# Designing a minibinder against thiosulfate sulfurtransferase

The target is thiosulfate sulfurtransferase from Candidatus Thermofonsia Clade 3 bacterium.

Target sequence: MRTGDQVMAALGAPVKLVDVRSPQEFSGEQSRAKRFGHIPGAVNVPRASLVAPDGTLLPPEALREKFAQVGIDGRAPEIVTYCNAGVSASFGLLALRVAGFANSAVYDGSWKDWGNDDRRPIA

Starting binder: QKYKYKLYEAEINDEKKNKTYHAFFALPDDPNRTLFLVLRYEDGDQSKTFTITVSKDGEPVVEVDEDHGLTKEELEKLIKRFLKIVKLQ

Predicted complex (target, then binder):
């Protein structure tokens, strides 16, 4: 579990931020907070991309491939997921753990915390 | 090789402690694979999220994230409830 201050201190550090919001929210076309965009350095792995059409979670090998496509492999130091309010980020945590990424956590405040705080940078 | 993980979402209540956990868990179709449970609960103005895993290489081994924020009693009750749910699957 990570706070907004911890995420702020980690910007530019070898921590991988995973935004599980929609591509439109990541790009800044849509926002559930007053500001638009994403946390600097974050990569986008939408929650919907982690689920097969039959509603099951993608198998571990496919999950690892999804994460590898955004630069997350077995050498990632720490991975922190976020979404709008923390619920989908918890689902992202489940997917990371099934994929074998043990050093992973959730930014529970997510975009609702970050995107509404004018002190926080946005990309 | 493909293994399917059925997704489940559930509430787990600890009425004595007035806590309700929102749980996501993935059950593999191979009973010998590790089970994963992610729990989220409200703690004042914040939410906390942590993971429980159960390895089944012979005798079950339960592992829990260190920063769960629960007392030993709360955690033991929660693990007991989860193991009961899994055995019914």
């Amino acid at each position: 579990m990570r706070t907004g201050d911890q995420v702020m201190a980690a910007l530019g550090a070898p921590v991988k931020l995973v935004d599980v919001r929609s591509p439109q929210e990541f790009s800044g076309e849509q926002s559930r907070a007053k500001r638009f965009g994403h946390i600097p350095g974050a990569v986008n792995v939408p929650r919907a991309s982690l689920v097969a059409p039959d509603g099951t979670l993608l198998p571990p090998e496919a999950l690892r491939e999804k994460f590898a496509q955004v630069g997350i492999d077995g050498r990632a130091p720490e991975i922190v997921t976020y979404c709008n309010a923390g619920v989908s980020a918890s689902f992202g945590l489940l997917a990371l753990r099934v994929a074998g990424f043990a050093n992973s956590a959730v930014y529970d405040g997510s975009w609702k915390d970050w995107g509404n705080d004018d002190r926080r940078p946005i990309a | 090789q493909k293994y399917k993980y059925k997704l489940y979402e559930a509430e787990i209540n600890d009425e004595k402690k007035n806590k309700t956990y929102h749980a996501f868990f993935a059950l593999p179709d191979d009973p010998n694979r590790t089970l994963f449970l992610v729990l989220r609960y409200e703690d004042g103005d914040q939410s906390k999220t942590f993971t429980i895993t159960v390895s089944k290489d012979g005798e079950p081994v339960v592992e829990v994230d260190e920063d769960h924020g629960l007392t030993k009693e709360e955690l033991e009750k929660l693990i007991k409830r989860f193991l009961k749910i899994v055995k019914l699957q």

All structures and binding effects here are computed from models rather than measured.

## The binder's N-terminal loop

Step 1. What does Lys4Leu do to binding?

Result: It is predicted to weaken binding relative to the starting design, our reference. In this binder loop, Lys4 forms a salt bridge with target Asp54. Uncharged leucine cannot replace it and finds no stable partner.

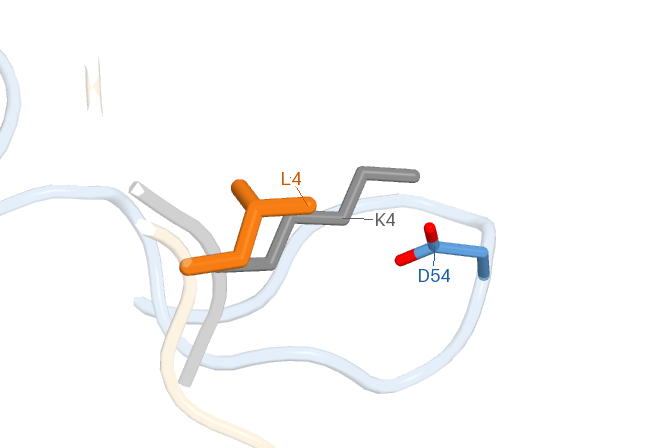
Lys4Leu near target Asp54, with the old side chain gray, the new one orange and target residues blue. Throughout, dashed lines are the polar contacts of just the one model drawn; the text goes by what most predictions agree on, which may be fewer bonds.

Step 2. Would Lys4Met make the binder better or worse?

Result: Worse, in the model. Methionine rests against target Thr56 but also gives up the salt bridge. Both substitutions suggest that the positive charge matters, and Lys4 stays.

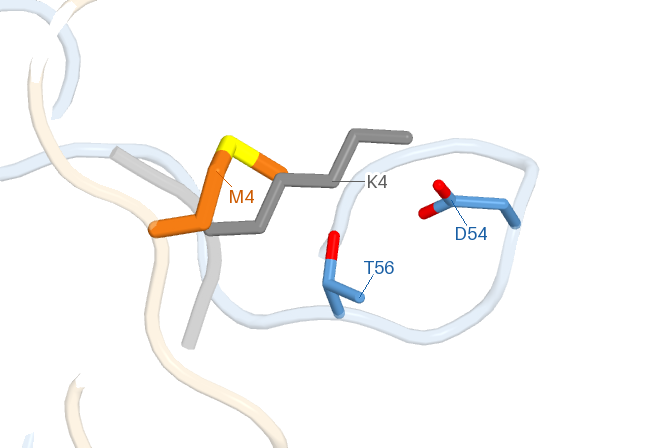
Lys4Met with target Asp54 and Thr56.

## The middle strands

Step 3. Could Lys19Arg weaken the interaction?

Result: Unlikely; it should strengthen it, and this design becomes the reference. Neither side chain at this second-strand position holds a contact with the target, so the contacts leave the gain unexplained.

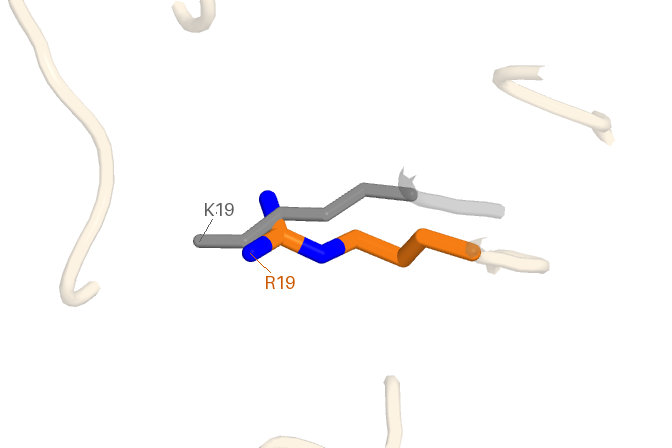
Lys19Arg, with no target residue close enough to draw.

Step 4. What does Val38Ala do to binding?

Result: Nothing notable; predicted binding holds steady. On the third strand, Val38 lies against Ser90, Leu93 and Leu94 of a target helix. The smaller alanine reaches only Leu94, but binder Thr51 picks up Leu93, perhaps compensating. The reference keeps valine.

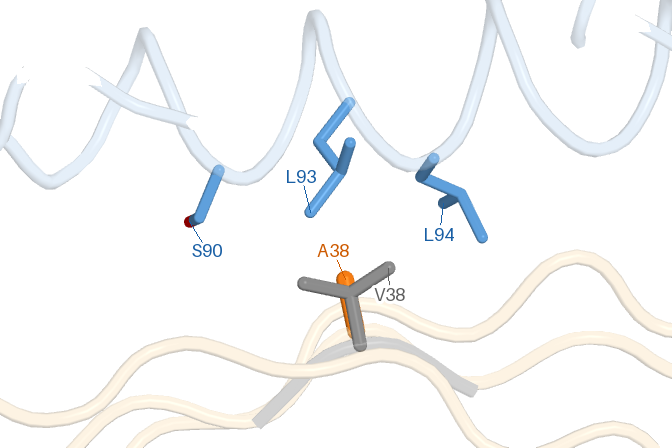
Val38Ala with target Ser90, Leu93 and Leu94.

Step 5. Hypothetically, would Lys2Asn + Phe25Leu make binding worse or better?

Result: Better, by prediction, and both enter the reference. Loop position 2 has no lasting target contact either way, while second-strand position 25 only grazes target Leu94 before and after. The contacts offer no explanation, and neither substitution can be credited alone.

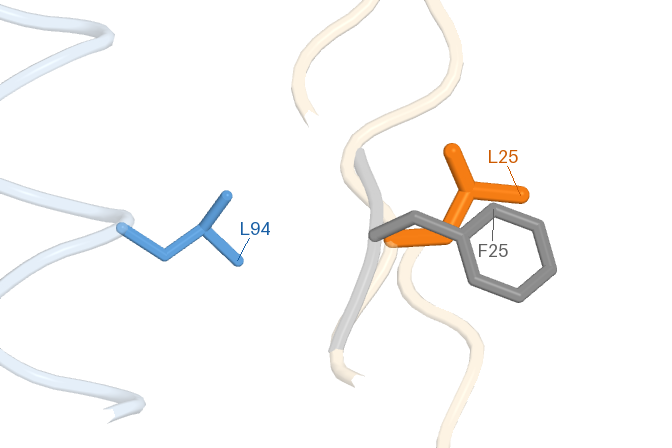
Phe25Leu with target Leu94.

Step 6. Could Thr49Val weaken the interaction?

Result: Unlikely; the model has it strengthening, and Val49 joins the reference. On the fourth strand, Thr49 hydrogen-bonds to target Ser90 and touches both it and Val106. Valine, similar in shape but with a methyl replacing the hydroxyl, keeps only Val106. A nonpolar group may suit that neighbor better, since burying a hydroxyl costs it favorable interactions with water.

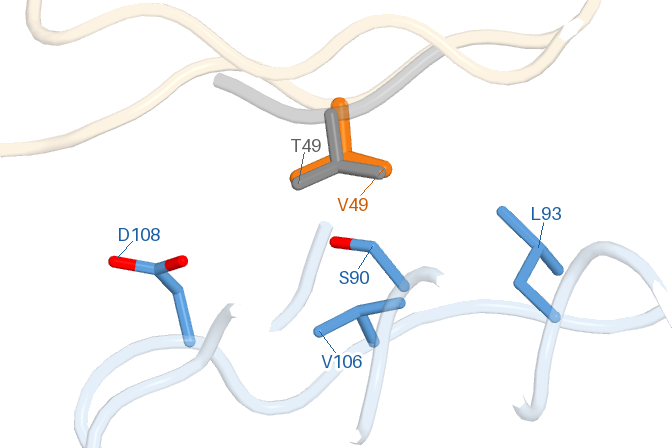
Thr49Val with target Ser90, Leu93, Val106 and Asp108.

Step 7. What does Asn18Gly do to binding?

Result: Little, in the prediction, and Asn18 remains. This second-strand position has no persistent target contact with either residue, so removing the side chain apparently costs the interface nothing.

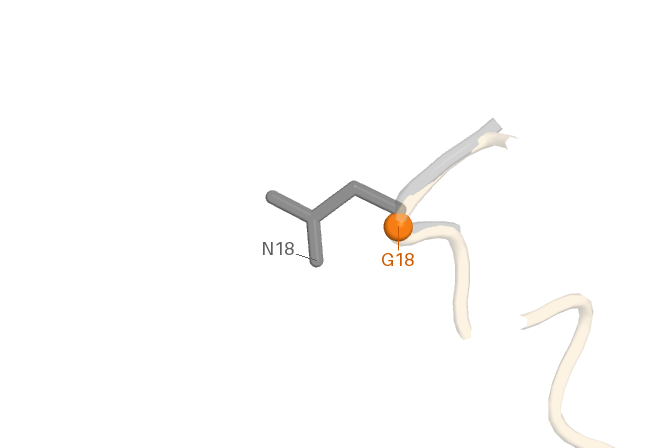
Asn18Gly, with no target residue within drawing range.

## The fifth strand and following loop

Step 8. Would Asp67Lys make the binder better or worse?

Result: Worse, as modelled, so Asp67 stays. This loop aspartate only brushes target Met1, and lysine makes no stable contact. Elsewhere, binder Thr51 loses its hydrogen bond and packing with target Arg97. The charge reversal may act indirectly, perhaps by disfavoring that positively charged neighborhood.

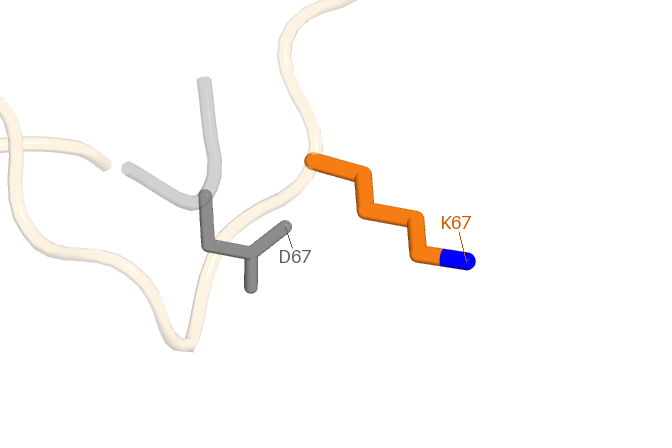
Asp67Lys, with the old binder overlaid on the new pose and no target residue near enough to draw.

Step 9. Could Glu63Asn weaken the interaction?

Result: Unlikely; it should stay similar. Neither residue engages the target from this fifth-strand position, so the charge seems dispensable. The reference is unchanged.

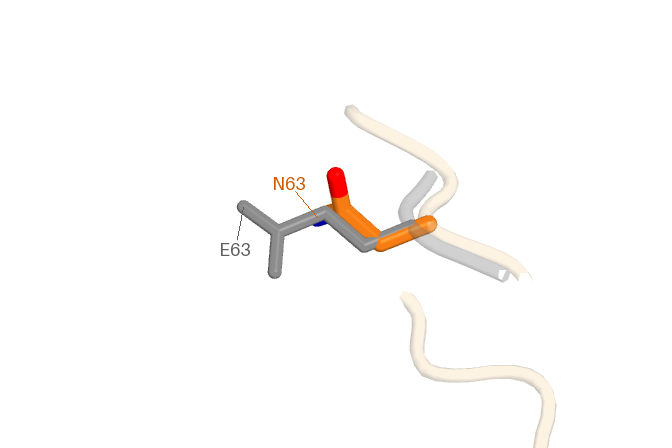
Glu63Asn, with no target residue close enough to show.

## Facing target Arg97 and Val98

Step 10. What does Phe36Pro do to binding?

Result: It sharply weakens predicted binding. On the binder's third strand, Phe36 lies against target Arg97 and Val98. Proline touches Leu94 and Val98 but loses Arg97, as does binder Thr51. Proline also lacks the backbone NH used in strand pairing, so it may disturb the sheet.

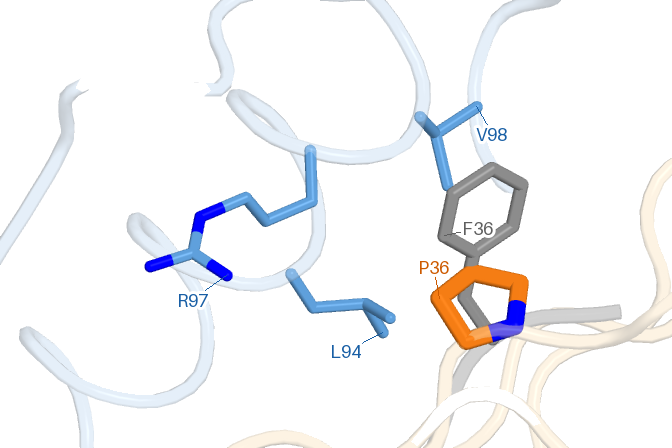
Phe36Pro with target Leu94, Arg97 and Val98.

Step 11. Would Phe36Met make the binder better or worse?

Result: Worse in the model, though less so than proline. Methionine retains target Arg97 and Val98 and adds Leu94. Reaching the same partners is apparently insufficient: a flat, rigid ring may fit against arginine better than a flexible chain does.

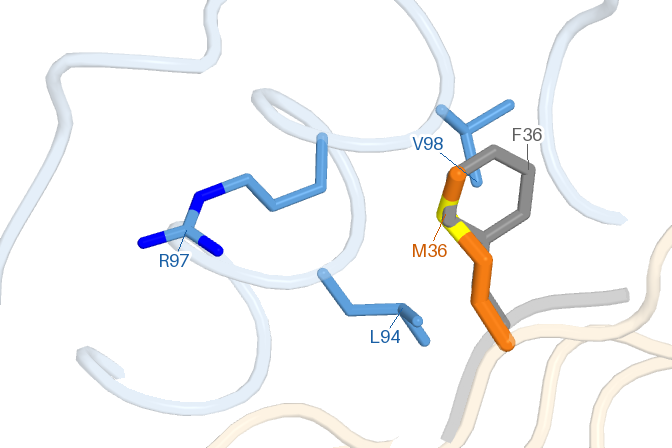
Phe36Met with target Leu94, Arg97 and Val98.

Step 12. Could Phe36Tyr + Val38Asn weaken the interaction?

Result: Yes, it likely does. Tyrosine keeps target Arg97 and Val98 and adds Leu94. Asparagine keeps Ser90 and Leu94 but loses Leu93, and binder Thr51 loses its hydrogen bond to Arg97. Both substitutions bring polar groups to a largely nonpolar patch, a plausible cost, but their effects cannot be separated.

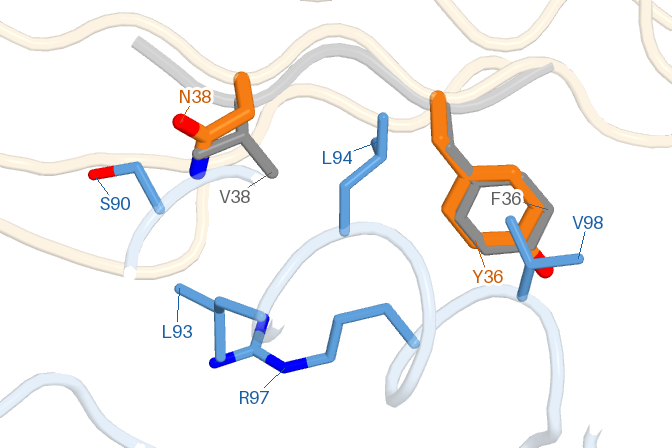
Phe36Tyr + Val38Asn with target Ser90, Leu93, Leu94, Arg97 and Val98.

Step 13. What does Phe36Pro + Glu63Asn do to binding?

Result: Predicted binding falls steeply. Proline again trades target Arg97 for Leu94, while position 63 stays out of contact. Given steps 9 and 10, proline is the probable cause.

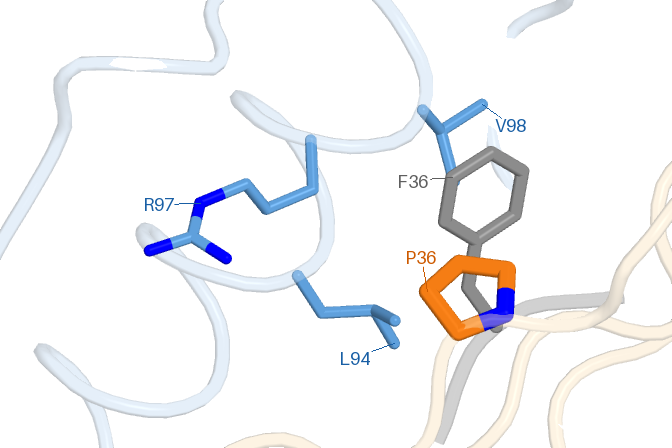
Phe36Pro with target Leu94, Arg97 and Val98.

Step 14. Hypothetically, would Phe36Pro + Ser47Val make binding worse or better?

Result: Worse, by prediction, though less severely than proline alone. Position 36 again loses target Arg97. On the fourth strand, valine touches target Asp108 but cannot make serine's hydrogen bond. Binder Asn2 gains hydrogen bonds to target Glu61, though why the loss is milder remains uncertain. The reference retains Phe36, Val38 and Ser47.

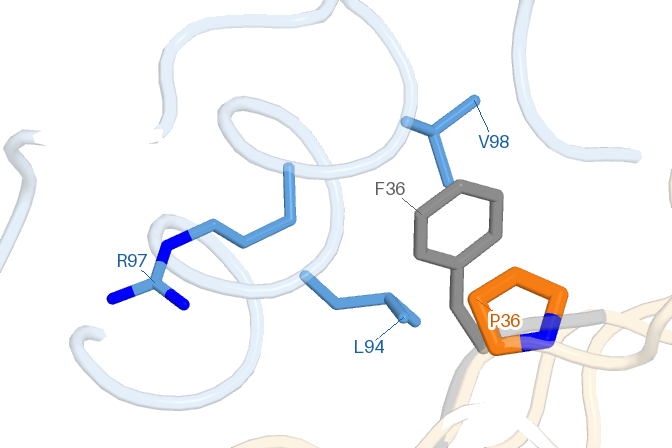
Phe36Pro beside target Leu94, Arg97 and Val98.

## The first two strands

Step 15. Could Lys6Ile + Leu7Ala weaken the interaction?

Result: Yes, it likely weakens it, and neither is kept. Both sit on the first strand, where position 6 only skims target Thr56 with either residue. Leu7 nestles among target Val51, Thr56, Leu57 and Phe91, whereas alanine reaches only the last two. The salt bridge from binder Lys4 to Asp54 also disappears. Lost hydrophobic packing is a plausible cause, though neither substitution is tested alone.

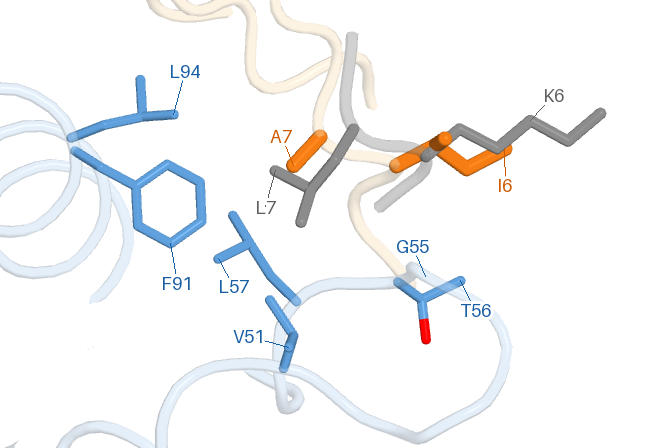
Lys6Ile + Leu7Ala with target residues including Val51, Thr56, Leu57 and Phe91.

Step 16. What does Ala26Gln do to binding?

Result: It greatly weakens modelled binding, so alanine stays. From the second strand, Ala26 sits against target Leu94. Glutamine extends to Leu57 and Val98 as well, while binder Tyr5 loses Val98 and Leu7 loses Val51 and Thr56. The longer, polar side chain probably crowds this hydrophobic site and displaces its neighbors.

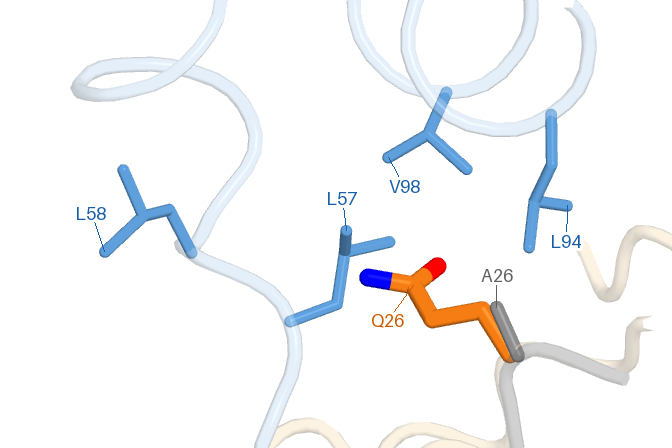
Ala26Gln with target Leu57, Leu58, Leu94 and Val98.

Step 17. Would Phe24Tyr make the binder better or worse?

Result: Neither, in the prediction, and Phe24 remains. This second-strand ring contacts target Arg47, Val87, Ser90 and Phe91. Tyrosine adds a hydrogen bond to Arg47 but loses Val87, and binder Glu9 loses its salt bridge to Arg47. The gains and losses may cancel.

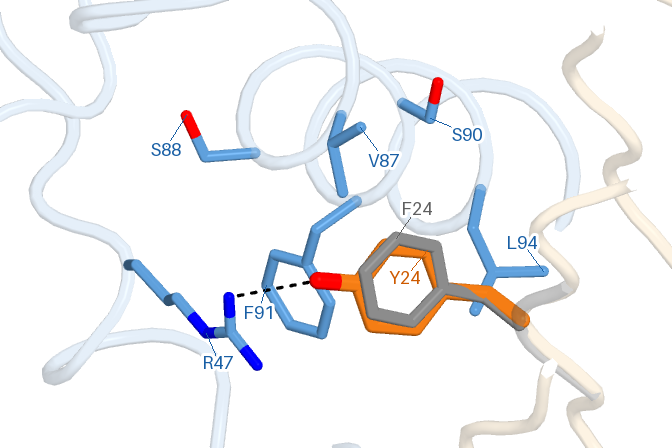
Phe24Tyr with target residues including Arg47, Val87, Ser90 and Phe91.

## The whole interface

The best design is the reference from step 6, carrying Lys2Asn + Lys19Arg + Phe25Leu + Thr49Val. It is predicted to bind far better than the start, with a confidently modelled interface.

Final binder: QNYKYKLYEAEINDEKKNRTYHAFLALPDDPNRTLFLVLRYEDGDQSKVFTITVSKDGEPVVEVDEDHGLTKEELEKLIKRFLKIVKLQ

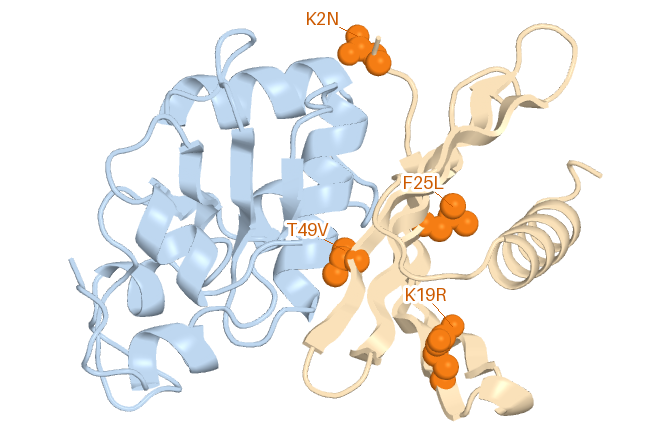
The final complex, with the target pale blue, the binder pale orange and side chains that differ from the start as orange spheres.

The predictions favor a binder sheet with a nonpolar center against target Leu57, Phe91, Leu94 and Val98. On the binder, that means leucine at 7, an aromatic ring at 24, small alanine at 26, phenylalanine at 36, valine or alanine at 38, and valine at 49 facing target Val106. Binder Tyr5, never varied, adds packing and a backbone hydrogen bond to target Leu57.

Around this center, they favor keeping binder Lys4 paired with target Asp54. The final model also pairs binder Glu9 with target Arg47, binder Arg40 and Ser47 with target Asp108, and binder Thr51 and Asp65 with target Arg97, though none of these binder residues is varied alone.

The predictions disfavor proline at 36 and glutamine at 26 most strongly. They also argue against methionine at 36, uncharged hydrophobic residues at 4 and lysine at 67, and, less certainly, against shrinking Leu7 or adding polarity at 36 and 38 together.